# Tuning a minibinder against a J domain-containing protein

The starting design is a 63-residue minibinder that lays its second and third helices against a J domain-containing protein from Nostocales. The structures and binding effects described here are all computed, and none has been measured.

Target sequence, possibly one domain of the protein: MKANMGSSSSQASQQQRSTQSNKVPNQPSAQTEKEKIQSAYTILGLQPGASQSEVKQAYRTLVKKWHPDLFMNNPQQQKQAQEKMRLINEAYALLDV

Starting design: SREVIRKLKRIVRELFPGESFADVLADVLEEAESDAEARRIVLFQYEQRGGRAEGVRALVEAA

Co-folded model of the target and the binder:
């Protein structure tokens, strides 16, 4: 995956920054949708083209990992976990066809 | 407890009918280590999708 998307390897752990996976245009297009799909695989820790079974399994692991019990007394980390989970949920919704 | 998990899985499927992520949540709930953890997982995921917590919180906590 990382070699397949040169910038994605540097973005695998930093997808939330403005320079993360790509330079997204300001308007939607077919190429923008392809970029969103590729970013969704990266968010789930997968290579593009991963099977639906792999997508479901990765999502399941992340749902377990990022639940609120991990951050009960740290509001800053709770906010970060909420934002992370939102991206994870959006990635799954995009890839779950 | 088994009964709580079963009720929570039902709630999840009623909140998100026909959604494949609801099946994922049901699987996650089967692996929860406590009823409290399972309830928090359900509420967290509902709120992440813009759900209003008050009525659903009462339903989940009554399970």
């Amino acid at each position: 995956m990382k070699a397949n998307m040169g910038s994605s390897s540097s973005q695998a752990s930093q997808q939330q920054r403005s320079t993360q996976s790509n330079k997204v245009p300001n308007q939607p297009s077919a190429q923008t949708e392809k970029e969103k799909i590729q970013s969704a695989y990266t968010i789930l820790g997968l290579q593009p083209g991963a099977s639906q079974s792999e997508v479901k399994q990765a999502y399941r692991t992340l749902v377990k990992k990022w639940h609120p019990d991990l951050f009960m007394n740290n509001p800053q980390q709770q906010k970060q976990a909420q934002e992370k989970m939102r991206l994870i949920n959006e990635a799954y919704a995009l890839l779950d066809v | 407890s088994r009964e709580v998990i079963r009720k929570l899985k039902r709630i999840v499927r009623e909140l998100f009918p026909g959604e494949s992520f609801a099946d994922v949540l049901a699987d996650v709930l089967e692996e929860a280590e406590s009823d409290a953890e399972a309830r928090r997982i359900v509420l967290f995921q509902y709120e992440q999708r813009g759900g209003r917590a008050e009525g659903v919180r009462a339903l989940v906590e009554a399970a």

On binder helix 2, F21, V24, D27 and V28 rest against the target's K56, Y59, R60, V63, K64 and Y92, and E31 forms a salt bridge with target K64. On helix 3, F44 and Q48 share the target's Q82 and M85, E37 and R40 meet the loop carrying H67 and D69, and R49 hydrogen-bonds to Y59 and N89.

Each round tests one binder mutation against the working design, the best so far. Binder residues mentioned here are numbered below 50, target residues above.

## Round 1: A36D

What's the call on A36D: keep, cut or indifferent? Indifferent, as predicted binding is about flat. Position 36 lies on helix 3, and neither alanine nor aspartate makes a lasting contact with the target, so the new charge apparently has little to act on. The working design keeps A36.

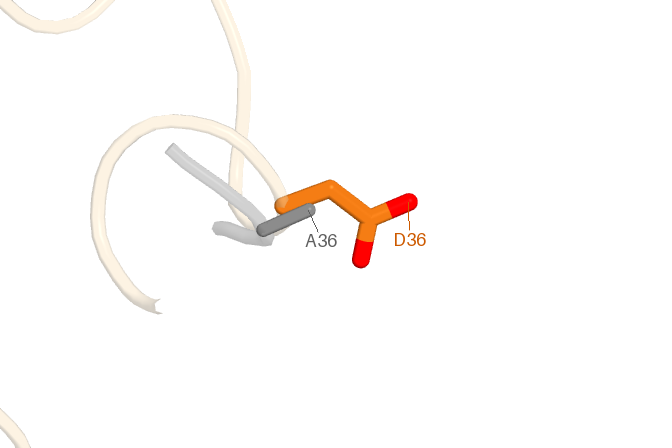
A36D, with the old side chain in gray and the new one in orange; target residues, blue in these close-ups, are too distant to appear here. Each close-up shows one of several predicted models, with close polar atoms joined by dashes; the description keeps to bonds found in a majority of the models.

## Round 2: V28K

Is V28K worth making? Probably not, since binding is predicted to fall steeply. V28 on helix 2 sits against the target's V63 and K64, and with lysine there the binder has no reliable modelled position. A long, positive side chain is likely a poor match for a partly hydrophobic spot that already holds a lysine. V28 stays.

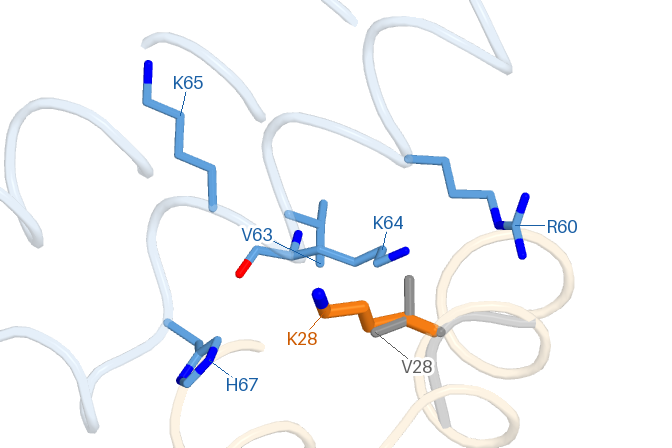
V28K overlaid on the working design's pose, with target R60, V63, K64, K65 and H67.

## Round 3: Q48D

If Q48D were built, would it beat the working design? Probably not; it is predicted to fall short. Glutamine lies against the target's Q82 and M85, whereas aspartate gives these up for a hydrogen bond to N89. Binder Q45 also leaves M85, though E31 settles against target K64. A short, charged side chain seems to cover the methionine poorly, and Q48 remains.

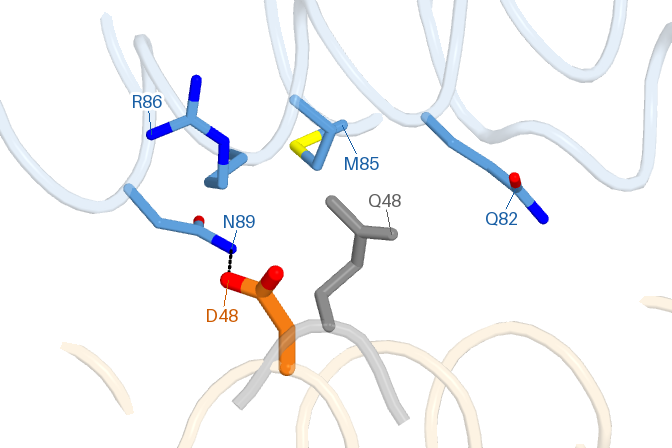
Q48D beside target Q82, M85, R86 and N89.

## Round 4: R49V

Suppose R49V is introduced: is binding predicted to drop? Yes, it is. Arginine reaches from helix 3 to hydrogen-bond with the target's Y59 and N89, while valine only grazes N89. Binder V24 picks up target Y92, but that apparently cannot replace the arginine's reach and polar tip. R49 is kept.

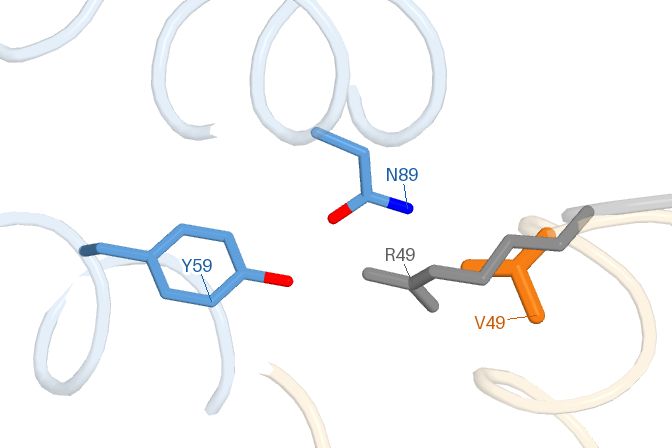
R49V with target Y59 and N89.

## Round 5: E31W

Would E31W be a gain or a loss? A large predicted loss. E31 on helix 2 pairs its negative charge with the target's K64, and the tryptophan variant cannot be placed on the target with confidence. Losing the salt bridge is a plausible cause, and the bulky ring may add to it. E31 stays.

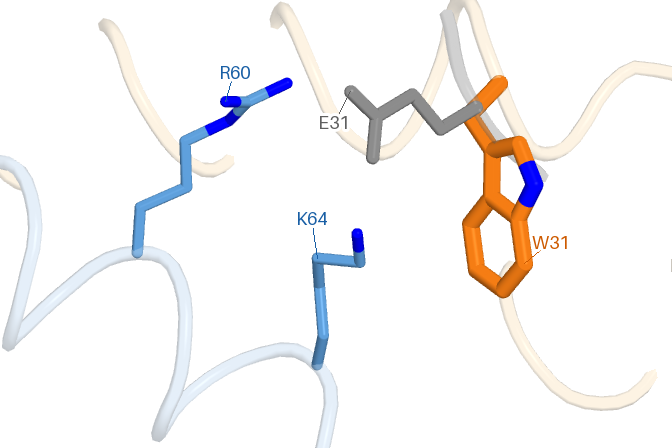
E31W overlaid on the working design's pose, near target R60 and K64.

## Round 6: F21Y

Keep F21Y, cut it, or call it even? Cut it, because modelled binding worsens. Either ring nestles against the target's Y59 and Y92, but with tyrosine, binder R49 loses its hydrogen bond to Y59. The added hydroxyl may disturb the arrangement around that target residue. F21 remains.

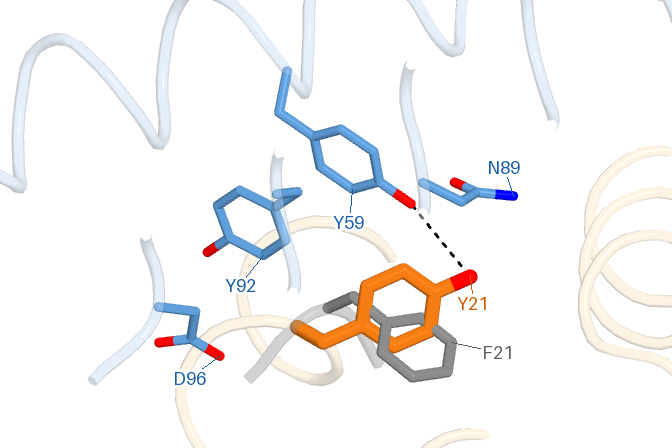
F21Y among target Y59, N89, Y92 and D96.

## Round 7: E37L

How about E37L: is it worth it? Probably not, with a fall in binding predicted. E37 on helix 3 leans on and hydrogen-bonds to the target's H67, although it sits near the like-charged D69. Leucine removes that repulsion and touches D69, and binder E31 gains contact with target K64, but the hold on H67 is gone. This loop seems to prefer a polar partner, and E37 is retained.

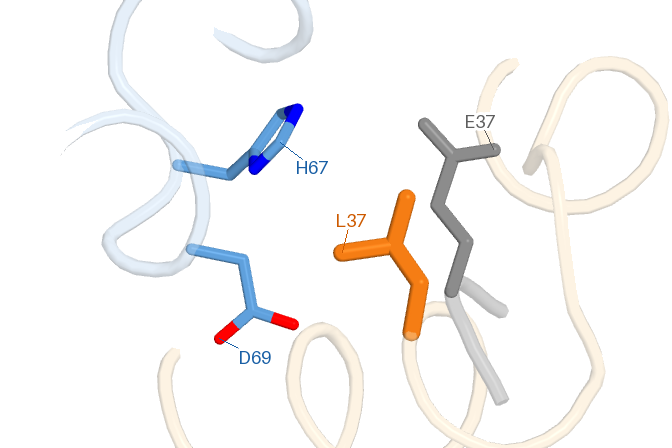
E37L next to target H67 and D69.

## Round 8: E31R

Would an E31R variant outdo the working design? Probably not; it is expected to fall far short. Arginine replaces the salt bridge to the target's K64 with a like charge, and the modelled binding position becomes uncertain. Tryptophan and arginine are both bigger than glutamate and lack its negative charge, which suggests this site wants a modestly sized acid. E31 stays.

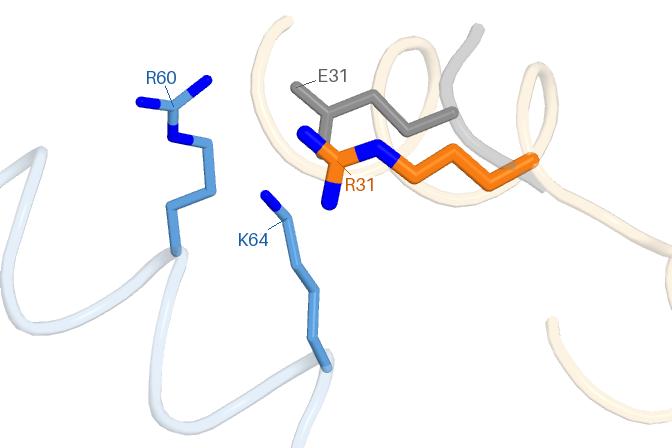
E31R with target R60 and K64.

## Round 9: V24D

With V24D in place, is binding predicted to drop? No, it is predicted to rise. Valine on helix 2 rests against the target's K56, Y59 and R60. Aspartate stays against Y59, forms a salt bridge with K56, and both touches and hydrogen-bonds to Y92.

There are costs: the acid sits near target D96, binder S20 loses its hydrogen bond to Y92, and binder E37 lets go of H67. The new polar pairings appear to outweigh them, and V24D joins the working design.

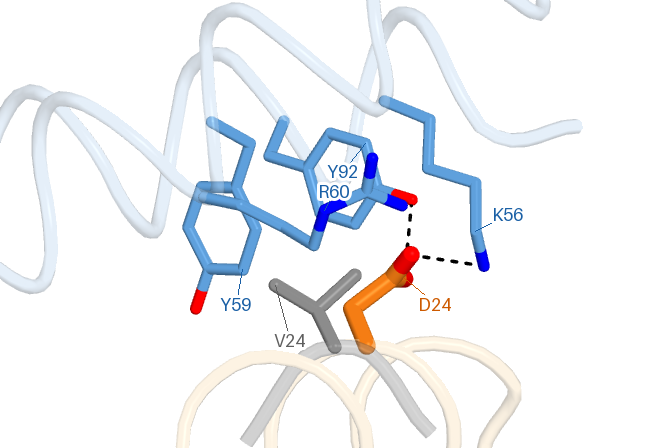
V24D with target K56, Y59, R60 and Y92.

## Round 10: F21R

Is F21R a gain or a loss? A loss, and the prediction is a heavy one. In the working design, F21 lies against the target's Y92, while arginine only brushes Y59 and N89. Binder R49 also loses its hold on Y59 and N89, though D27 gains contact with target R60. A positive charge so near R49 may displace it, on top of the lost aromatic packing. F21 is kept.

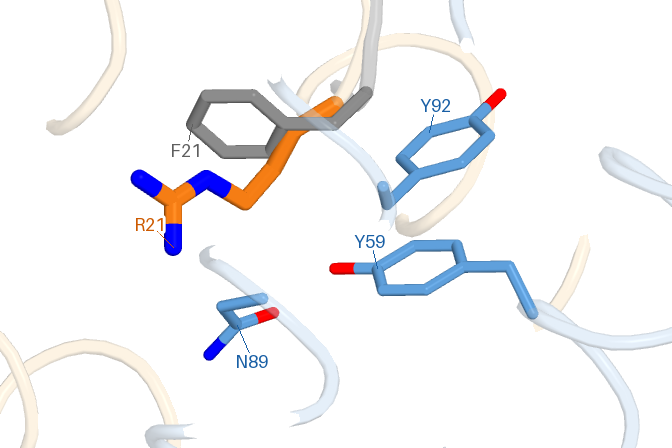
F21R beside target Y59, N89 and Y92.

## Round 11: E19R

What's the verdict on E19R: keep, cut or indifferent? Cut, as predicted binding weakens. Position 19 is in a binder loop, where neither glutamate nor arginine holds any contact with the target. The contacts offer no explanation for the drop. E19 stays.

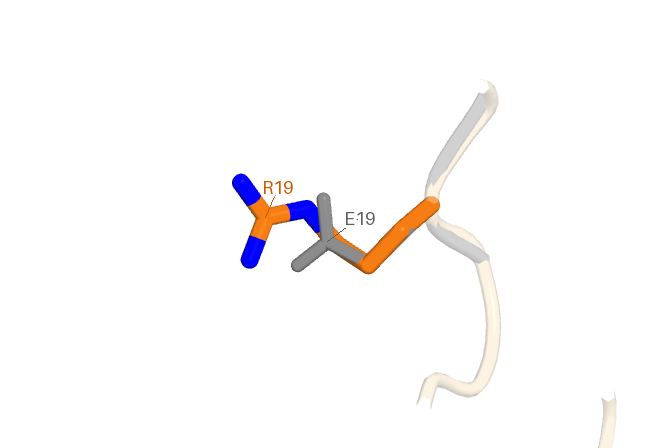
E19R, with no target residue near enough to draw.

## Round 12: Q48L

Is Q48L worth a try? Probably, yes: a gain in binding is predicted. Glutamine now sits against the target's Q82 and M85 and hydrogen-bonds to the Q82 backbone. Leucine gives up that bond but keeps the packing. Together with the aspartate result, this suggests that nonpolar cover for M85 matters more here than a hydrogen bond. Q48L is carried forward alongside V24D.

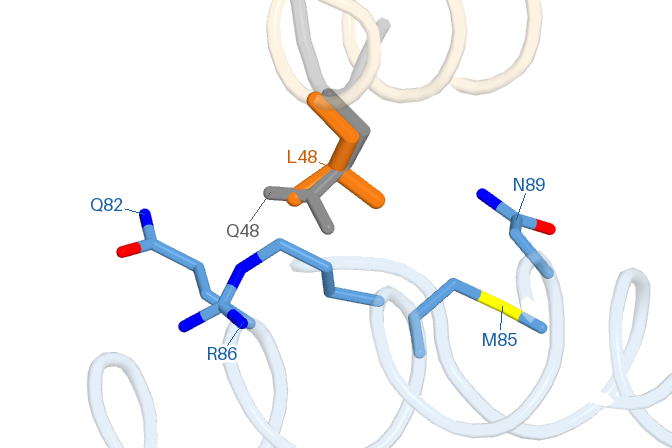
Q48L with target Q82, M85, R86 and N89.

## Round 13: E19R

Built on V24D/Q48L, would E19R beat the working design? Probably not; it is predicted to trail by a wide margin. Again, neither loop residue engages the target. Elsewhere, binder R49 loses its hydrogen bonds to target Y59 and N89 and binder L25 comes off V63, while F21 gains Y59. Any effect looks indirect, perhaps through the loop's shape or the binder's overall charge. E19 remains.

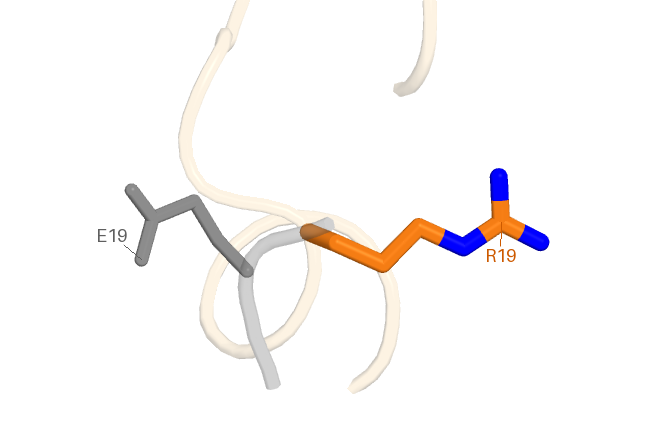
E19R in the V24D/Q48L design, with no target residue in drawing range.

## Round 14: D24V

Suppose D24V is introduced: does predicted binding drop? Yes, it does. Valine touches the target's K56, Y59 and R60, but loses aspartate's salt bridge to K56 and its hold on Y92. Binder S20 regains its hydrogen bond to Y92 and F21 meets Y59, while L25 slips off V63. The reversal supports the idea that the acid's polar pairings matter, with or without L48. D24 stays.

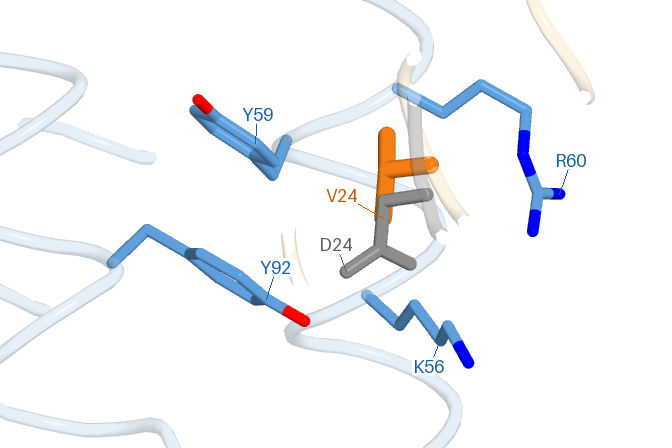
D24V among target K56, Y59, R60 and Y92.

## Round 15: F21R

With L48 present, would F21R be a gain or a loss? A large loss in modelled binding. The ring's contact with the target's Y92 disappears, and arginine scarcely reaches N89. Binder R49 loses its hydrogen bond to Y59 and D24 leaves R60, while I41 shifts from H67 to K64 and F44 picks up W66. These scattered changes suggest that F21 helps seat the whole binder, and it is retained.

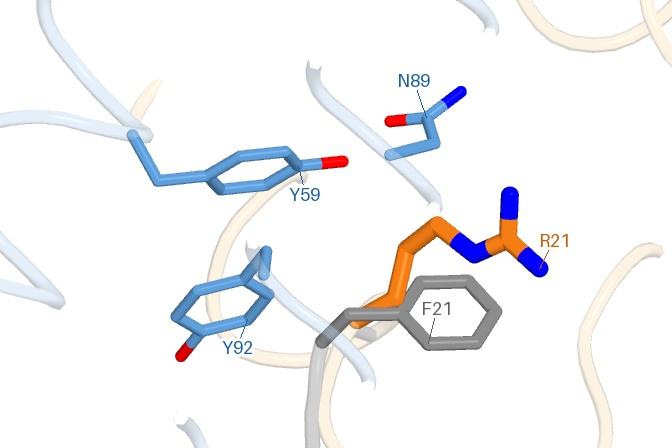
F21R in the V24D/Q48L design, with target Y59, N89 and Y92.

## Round 16: D27V

Keep, cut or indifferent on D27V? Keep, because predicted binding improves. D27 on helix 2 forms a salt bridge with the target's R60, and valine packs against that arginine instead, while binder L25 loses contact with V63. R60 still has a charged partner, since binder D24 now pairs with it as well as with K56. A neighboring acid may therefore be unnecessary, leaving valine to cover the arginine's nonpolar stem. D27V enters the working design.

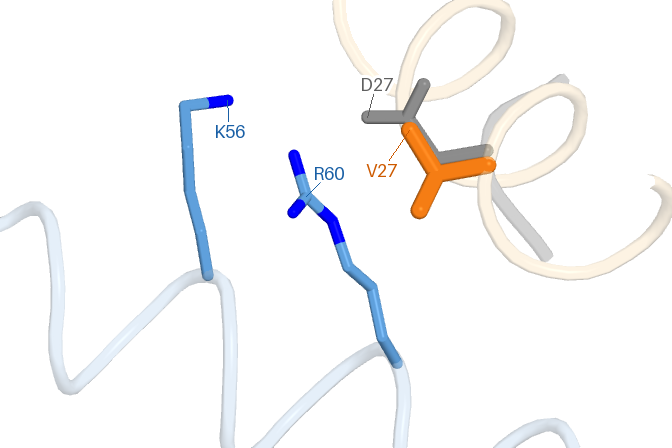
D27V with target K56 and R60.

## The resulting design

The best design overall is V24D/D27V/Q48L. It is predicted to bind far better than the start, and its interface is modelled with confidence.

Final sequence: SREVIRKLKRIVRELFPGESFADDLAVVLEEAESDAEARRIVLFQYELRGGRAEGVRALVEAA

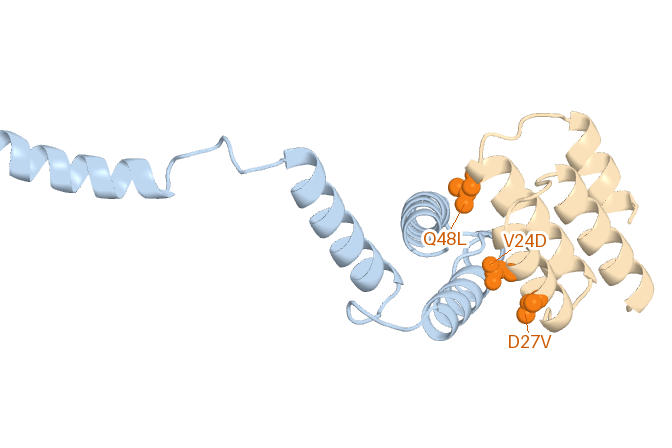
The whole final complex, with the target in pale blue, the binder in pale orange and the side chains that differ from the start as orange spheres.

## What this target wants

Along binder helix 2, the predictions favor acids at 24 and 31, paired with the target's K56, R60 and K64. Between them, they favor valines at 27 and 28, lying against target R60, V63 and K64. Position 21 does best with phenylalanine against target Y92.

On helix 3, they favor leucine at 48 over the target's Q82 and M85, arginine at 49 to reach Y59 and N89, and glutamate over leucine at 37, beside H67. Binder F44 spans target W66, H67, P68, Q82 and M85, while S20, R40 and Q45 make polar contacts with D96, D69 and N89 respectively. These positions were never varied, so their preferences are untested.

The predictions argue against new positive charges at 21, 28 and 31, and even at 19, away from the interface. They also disfavor tyrosine at 21, tryptophan at 31, aspartate at 48 and valine at 24 or 49.